Nanobody substitutions against a bacterial Xre/MbcA/ParS-like antitoxin domain

The target was a bacterial protein containing an antitoxin Xre/MbcA/ParS-like toxin-binding domain, and the binder was a nanobody (VHH).

Target sequence: MSALLTEAQRVHDARHLSDRLIAEATGAAPSTARDWLAGRSVPTGSRADRLIELVEITDRLARVMDPEYIPIWLSRPLEVLDDDKPIERLAQGDYRSVAQLIGEIEYGVT

Starting nanobody: QVQLVESGGGLVQAGGSLRLSCAASGSIDDVDYMGWYRQAPGKQRELVAAILDSGAIFYADSVKGRFTLSRDNAKNTVYLQMNSLKPEDTAVYYCNVIDDGDYWGQGTQVTVSS

Modelled complex:
């Protein structure tokens, strides 16, 4: 099994992200994300890069919140992101703004 | 489009129970989560409980052990069983469903008297 596919399965299974959220973060269709989770295909190019970023973000979130809350947090519009959802920023390739926000949570800034 | 119909609110004495229902109608594809928020007067709307696509359930700390969320997939309905109700649980309770859209019910009032 590809290491990246193992990480996608972990995001789905341990971080509770639906195939729709994984698809959104990576710019794929939900059916494509389901193929990855089933091991039927492997993400490449920008989709692979986005998945790696999603793995890193969800690993960091798991240190500061209940894993069950992670997909909820990713799906809520946040004022600090100009009412964008964190998942939408990841879909746009704006990993930095989401990572910066998580850093603020890690250091006790809400 | 998803339309949400909430029911089950009302007035109850402290220590009592209520069961809220939220039936989703319309087309639902790839739901990320379904659940309940509440908003008391002068307070921010807060997440109470949600069931994720994985089947895992999040509960706010203030309701753990007293509230139980369940889902009937055949009826596309979630239920919030609220036991050991406290006056602090008084709020408008809103059903919320997230798929590729973000859908809210109109709210149902829960009032817990001492």
């Amino acid at each position: 099994m590809s290491a990246l596919l193992t990480e996608a399965q972990r995001v789905h299974d341990a971080r509770h992200l639906s195939d729709r959220l994984i698809a959104e973060a990576t710019g794929a269709a939900p059916s494509t994300a389901r193929d990855w989770l089933a091991g039927r295909s492997v993400p490449t190019g920008s989709r692979a890069d986005r998945l790696i970023e999603l793995v890193e973000i969800t690993d960091r979130l798991a240190r500061v919140m209940d894993p069950e809350y992670i997909p909820i947090w990713l799906s809520r519009p946040l004022e600090v992101l100009d009412d964008d959802k964190p998942i939408e920023r990841l879909a746009q390739g704006d990993y930095r703004s989401v990572a910066q926000l998580i850093g603020e949570i890690e250091y006790g800034v809400t | 489009q998803v339309q949400l119909v909430e029911s089950g609110g009302g007035l109850v004495q402290a220590g009592g129970s209520l069961r809220l229902s939220c039936a989703a109608s319309g087309s639902i594809d790839d739901v990320d989560y379904m659940g309940w928020y509440r908003q008391a007067p002068g307070k921010q709307r807060e997440l109470v409980a949600a069931i994720l696509d994985s089947g895992a359930i999040f509960y706010a700390d203030s309701v753990k052990g007293r509230f139980t969320l369940s889902r009937d997939n055949a009826k596309n309905t979630v239920y919030l069983q609220m036991n050991s109700l406290k006056p602090e649980d008084t709020a408008v309770y809103y059903c919320n469903v997230i798929d590729d859209g973000d859908y809210w019910g109109q709210g149902t009032q829960v009032t817990v008297s001492s």

The site spanned a helical stretch around target R20 and L21, another around Y69 and I72, and the neighbouring loops, mixing charged and hydrophobic side chains. Residues are numbered sequentially along each chain, without an antibody numbering scheme. All structures and binding outcomes here were predicted, and none was measured. Each step made substitutions in the best design so far and was compared with it.

Step 1 was D30E+S54D. In CDR1, D30 lay against target R20 and formed a salt bridge with R34, close to the like-charged D19. In CDR2, S54 hydrogen-bonded to target H16. The modelled interface improved, and both substitutions were carried forward. E30 kept the salt bridge and stayed near D19 but left R20, while D54 kept the hydrogen bond and also rested against H16. A closer fit to the histidine may have helped, though this step did not separate the two effects.

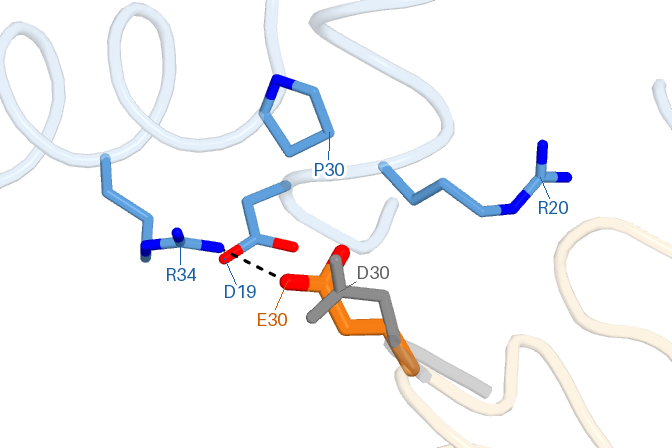
D30E with target D19, R20, P30 and R34, showing the old side chain in gray, the new one in orange and target residues in blue. Dashes in these pictures mark polar contacts in a single prediction; the text follows the consensus of the predictions, so the two can differ.

Step 2 tried D99Y in CDR3, where the aspartate made a backbone hydrogen bond with target R20. This was predicted to be strongly deleterious, and the nanobody could not be placed reliably. A backbone bond does not itself require aspartate, so the cause may have been the ring's bulk or the loss of negative charge near the arginine.

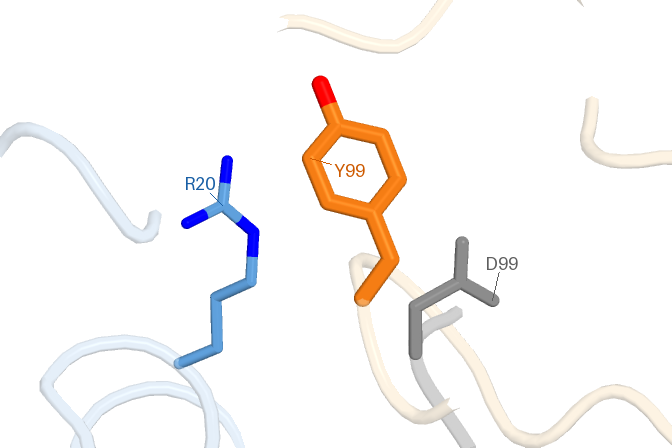
D99Y beside target R20.

Step 3, E30G+D54G, removed the side chains that paired with target R34 and H16, respectively. It was expected to reduce affinity sharply, and no dependable complex emerged. Glycine offers neither charge nor a side chain to pack, and it may also have loosened both loops.

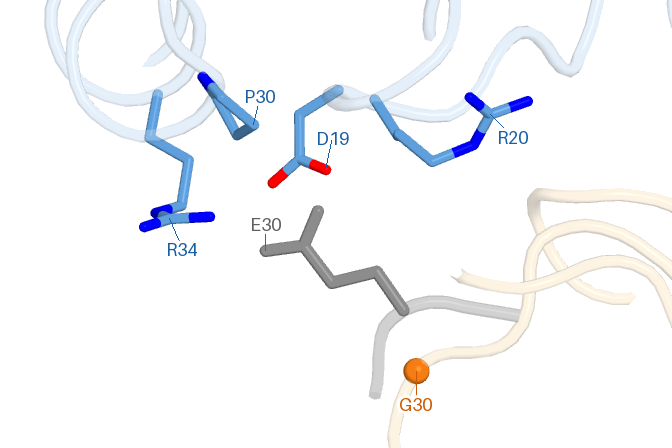
E30G with target D19, R20, P30 and R34.

Step 4 introduced D100L+D102L in CDR3. D100 only grazed target R20, while D102 formed a salt bridge with R76. The modelled interface deteriorated badly, leaving the binding mode uncertain. Leucine cannot pair with arginine, so stripping acids from this loop plausibly made it a poorer match for the basic residues opposite.

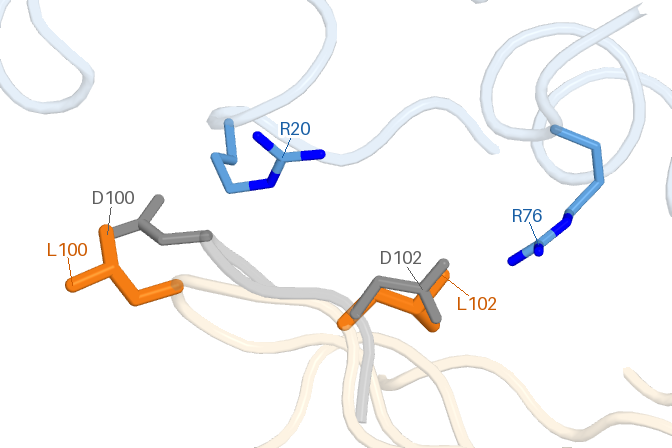
D100L+D102L with target R20 and R76.

Step 5 combined Y33F+D54S. Y33, in CDR1, lay against target I72 and hydrogen-bonded to R76, and D54 contacted H16. The pair was predicted to be highly deleterious and gave no reliable placement. Phenylalanine lacks the tyrosine hydroxyl and serine lacks the aspartate's charge, and either loss could have mattered.

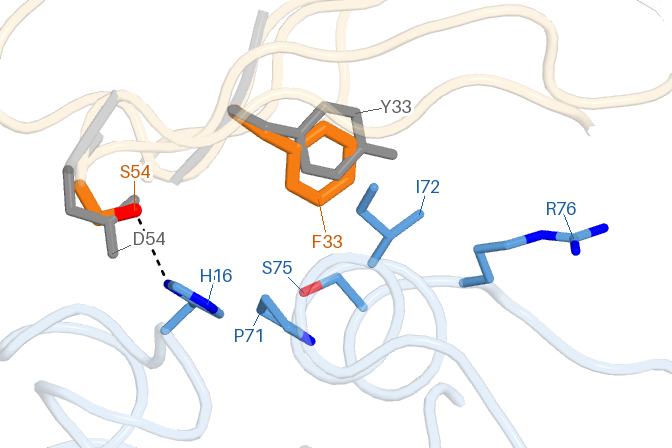
Y33F+D54S with target H16, P71, I72, S75 and R76.

Step 6, A50G+D100E, altered residues in light contact with the target: A50 in CDR2 with I72, and D100 with R20. Predicted affinity fell steeply, and the position of the nanobody became uncertain. Such marginal contacts did not explain so large an effect.

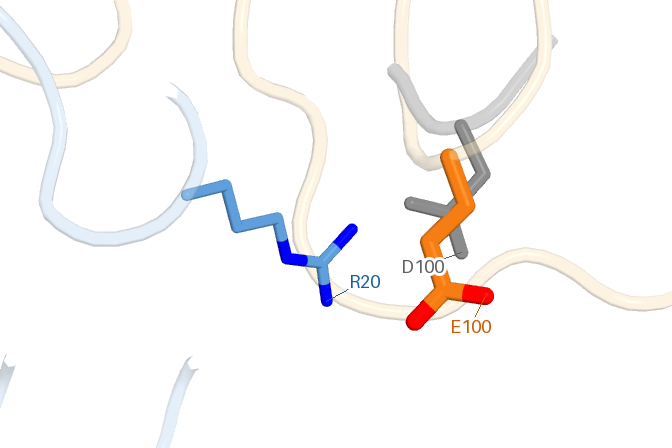
D100E beside target R20.

Step 7 was F58Y+I98V. F58, in CDR2, rested on target Y69, while I98, in CDR3, brushed R20 and R76. The pair was expected to enhance affinity and joined the best design so far. Y58 still rested on Y69, and the smaller V98 just reached target S75. An added hydroxyl could suit a surface edged by target D66 and E68, but the contacts showed no clear cause, and neither substitution could be credited alone.

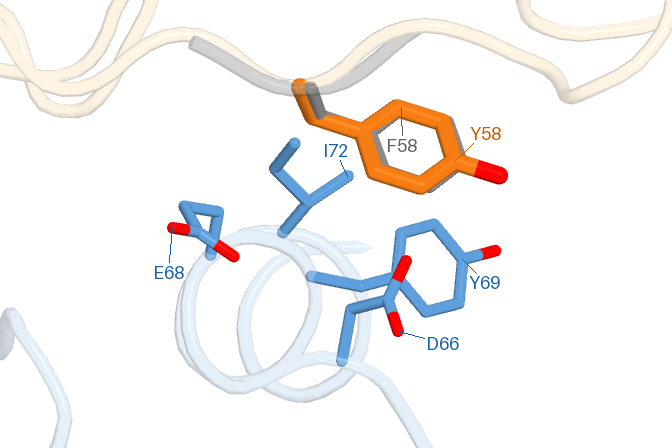
F58Y with target D66, E68, Y69 and I72.

Step 8 made D54S+D99E, at residues that hydrogen-bonded to target H16 and, through the backbone, to R20. The modelled interface deteriorated. Both bonds survived, and binder D32 gained a hydrogen bond to target S18, but binder D100 lost a salt bridge it had by then formed with R20. The longer glutamate may have disturbed its neighbour in CDR3.

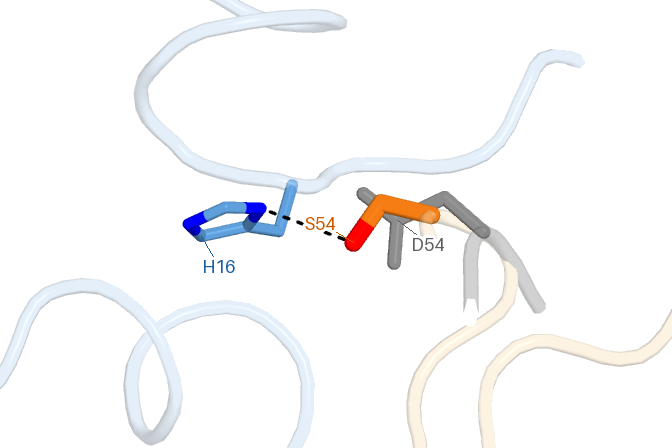
D54S from step 8, beside target H16.

Step 9 tested D54S alone, again at the contact with target H16. It was predicted to be deleterious. S54 retained the hydrogen bond, and binder D32 again gained one to target S18, so the contacts did not account for the decline. Aspartate was nevertheless favored over serine here, perhaps for its charge, which suggested that S54D had contributed in step 1.

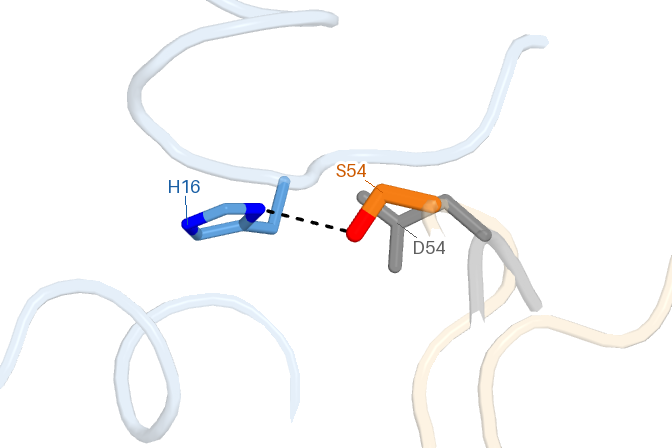
D54S from step 9, beside target H16.

Step 10 placed D32Y in CDR1, where the aspartate formed a salt bridge with target R20 and touched L21. The modelled interface improved greatly, and Y32 was carried forward. It nestled against target R20, L21, E24, S75, K85 and I87 and hydrogen-bonded to E24. The ring probably covered nonpolar surface, including the stems of long charged side chains, while the hydroxyl found an acidic partner. Binder V31 gained a backbone hydrogen bond to target R20, and Y33 settled against S75 and R76. In exchange, binder L52 left target H16 and E68, and D54 lost its bond to H16.

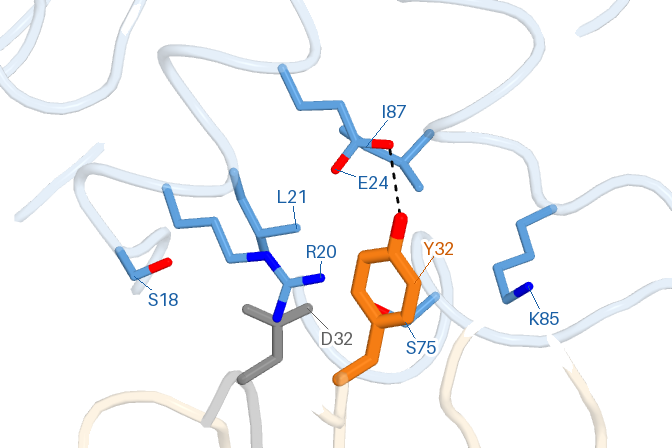
D32Y with target S18, R20, L21, E24, S75, K85 and I87.

Step 11 was Y58I+D99E. By now Y58 lay across target D66, E68, Y69 and I72, and D99 made a backbone hydrogen bond with K85. A large reduction in affinity was expected. E99 kept that bond, but I58 reached only E68, and binder Y32 lost contact with target I87. A new salt bridge from binder K64 to target E68 did not compensate. The branched isoleucine probably could not cover the same surface as a flat ring, although D99E may have contributed.

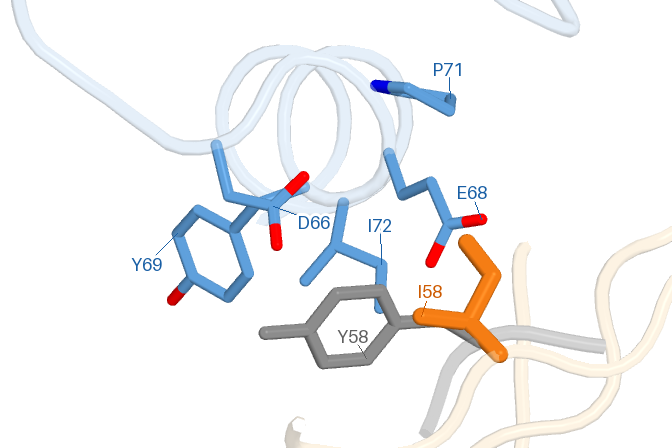
Y58I with target D66, E68, Y69, P71 and I72.

Step 12, Y32D+G101N, replaced the tyrosine lodged among target R20, L21, E24 and their neighbours, along with a CDR3 glycine that had no lasting target contact. The modelled interface deteriorated markedly. N101 likewise made no stable contact, and D32 returned to its salt bridge with R20. Binder L52 and D54 regained their earlier contacts, while V31 and Y33 lost their recent gains. This mirrored step 10 and pointed to the missing tyrosine as the likely cause.

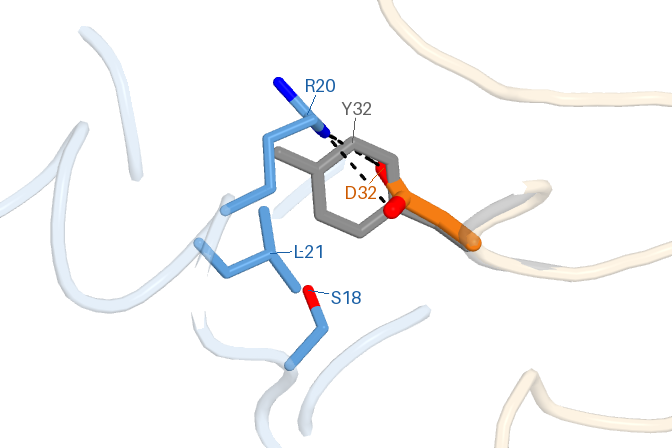
Y32D with target S18, R20 and L21.

Step 13 paired Y32D+Y58F, altering the tyrosines that faced target L21 and E24 on one side and D66, E68, Y69 and I72 on the other. It was predicted to be strongly deleterious. D32 again paired with R20, and F58 kept only E68 and Y69. Binder A56 gained contact with target H16, but the V31 bond to R20, the Y33 contact with R76 and the D53 bond to S18 disappeared. Losing Y32 could have been enough, so the value of the Y58 hydroxyl remained unresolved.

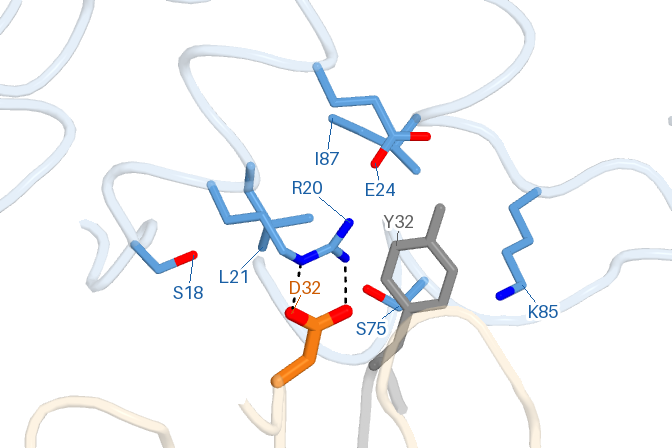
Y32D with target S18, R20, L21, E24, S75, K85 and I87.

Step 14 tried Y33N, at the ring lying against target I72, S75 and R76. This was expected to reduce affinity substantially. N33 made no persistent contact, and the nanobody shifted, with L52 and D54 returning to target H16. Binder V31 lost its bond to target R20, and Y32 lost both its L21 contact and its hydrogen bond to E24. Y33 therefore seemed to help hold its neighbour in place, a job for which asparagine was probably too small.

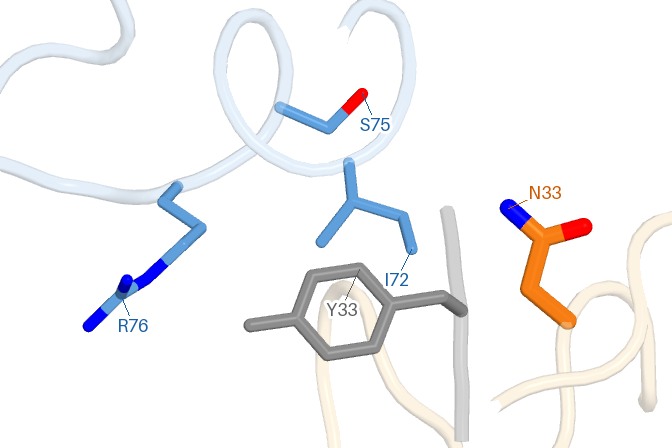
Y33N with target I72, S75 and R76.

Step 15 made D53N in CDR2, where the aspartate hydrogen-bonded to target S18. The modelled interface deteriorated severely, and no trustworthy binding mode was found. Asparagine is about the same size but neutral, and it swaps an acceptor oxygen for a donor group. The carboxylate itself thus appeared important, perhaps also because target R20 was nearby.

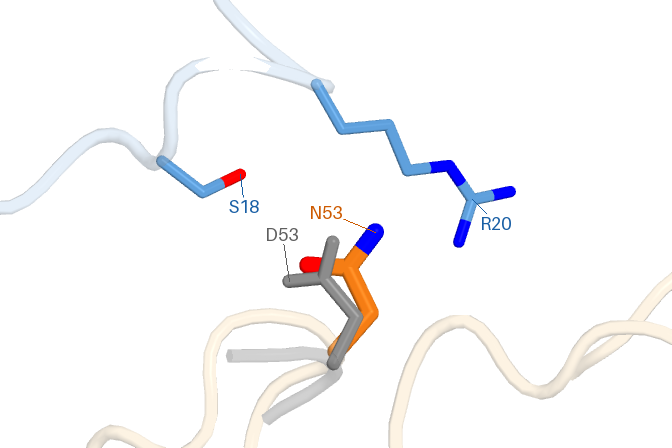
D53N with target S18 and R20.

Step 16 tested Y58N, replacing the ring that spanned target D66, E68, Y69 and I72. The substitution was predicted to be highly deleterious, and the complex could not be modelled with confidence. A short polar side chain presumably left the hydrophobic surface of Y69 and I72 poorly covered.

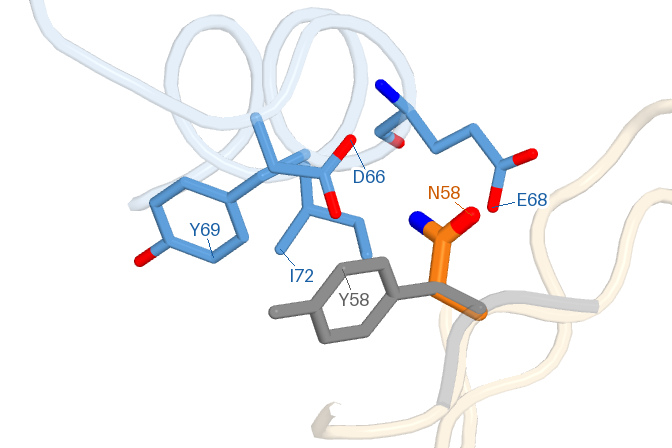
Y58N with target D66, E68, Y69 and I72.

Step 17 combined L52V+Y58L in CDR2. L52 sat against target P71 and I72, next to the patch covered by Y58. Expected affinity dropped sharply, with no reliable placement. Both replacements were hydrophobic but smaller, suggesting that reach and shape mattered here, though their separate effects were unknown.

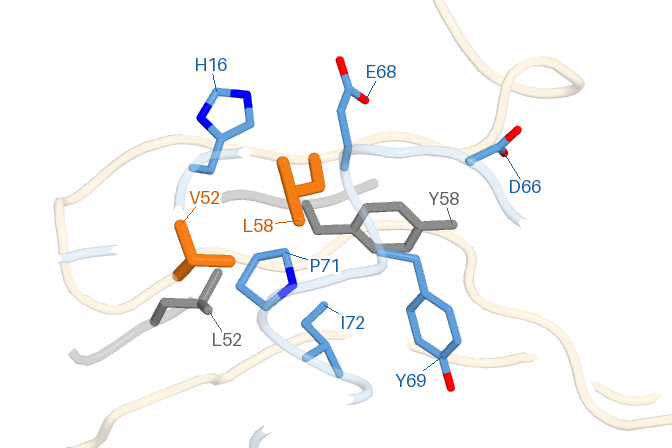
L52V+Y58L with target H16, D66, E68, Y69, P71 and I72.

Step 18 was E30S+Y58R. E30 now only skimmed target R20, while Y58 covered the patch around Y69. The pair was predicted to be very deleterious and left the binding mode unresolved. Arginine might in principle pair with target D66 or E68, but it probably substituted poorly for a ring against Y69 and I72. E30S also removed a charge and may have shared responsibility.

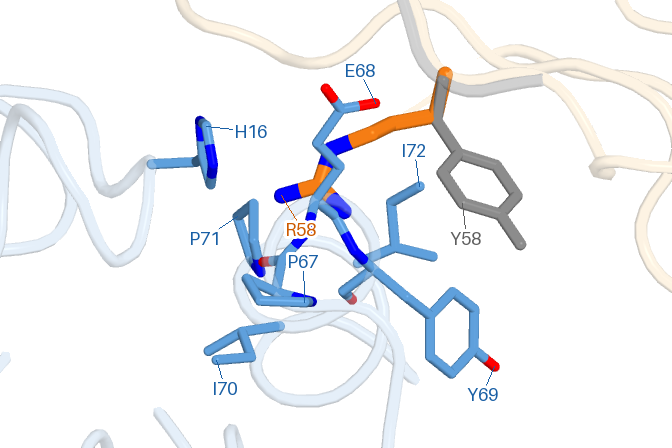
Y58R with target H16, P67, E68, Y69, I70, P71 and I72.

Step 19 introduced D53E+V98I, at residues that hydrogen-bonded to target S18 and rested on P77, respectively. The modelled interface deteriorated greatly. E53 kept the bond, while I98 only brushed target S75 and K85. Binder L52 and D54 returned to target H16, and Y32 lost its packing against E24, K85 and I87. Either larger side chain may have nudged the nanobody out of the arrangement that seated Y32.

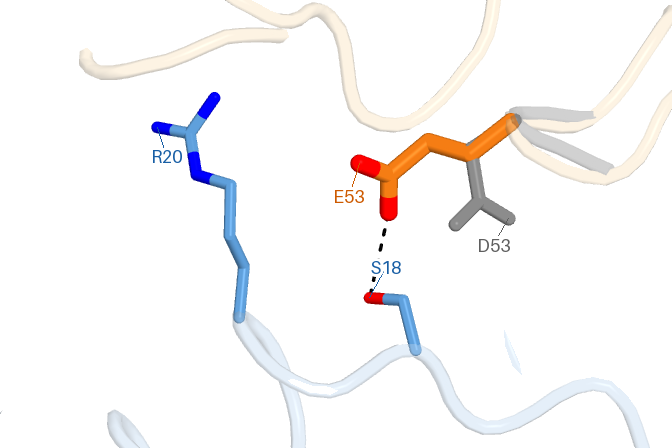
D53E with target S18 and R20.

The best design overall came from step 10 and carried D30E+D32Y+S54D+F58Y+I98V. Its interface was modelled with confidence, and it was expected to bind far more strongly than the starting nanobody.

Final nanobody: QVQLVESGGGLVQAGGSLRLSCAASGSIDEVYYMGWYRQAPGKQRELVAAILDDGAIYYADSVKGRFTLSRDNAKNTVYLQMNSLKPEDTAVYYCNVVDDGDYWGQGTQVTVSS

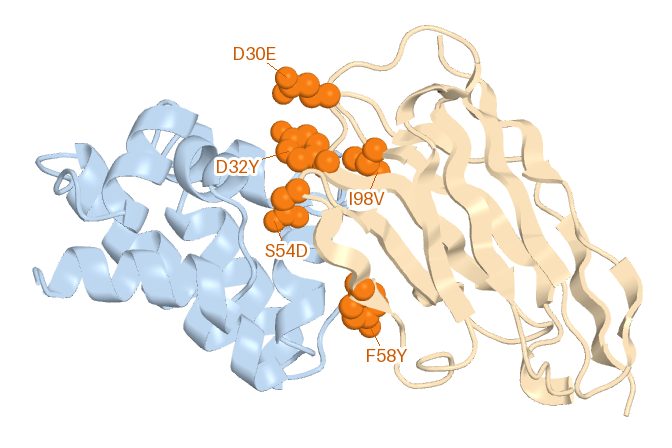
The whole final complex, with the target in pale blue, the binder in pale orange and side chains that differ from the start as orange spheres.

Against this target, the predictions favored an interface carried by tyrosines at binder positions 32, 33 and 58. Y32 gave the largest gain, fitting among target R20, L21, S75, K85 and I87 while hydrogen-bonding to E24. Y33 covered target I72, S75 and R76 and appeared to support Y32. Y58 lay across target D66, E68, Y69 and I72, and every variant without a ring there fared much worse, although only asparagine was tested alone. Binder L47, A50 and L52 completed the hydrophobic cover around target I72.

Around this core, the predictions favored aspartate at binder position 53 for its bond to target S18. Aspartate was also preferred at 54, on evidence from before Y32 was introduced. They favored keeping CDR3 acidic, with D99 and D100 making backbone bonds to target K85 and with V98 and D102 against P77. Support for E30 and V98 came only from paired substitutions. The changes they disfavored were shrinking the tyrosines, neutralizing D53, putting bulky or hydrophobic residues in place of the CDR3 acids, and trading the broad packing of Y32 for a salt bridge with target R20.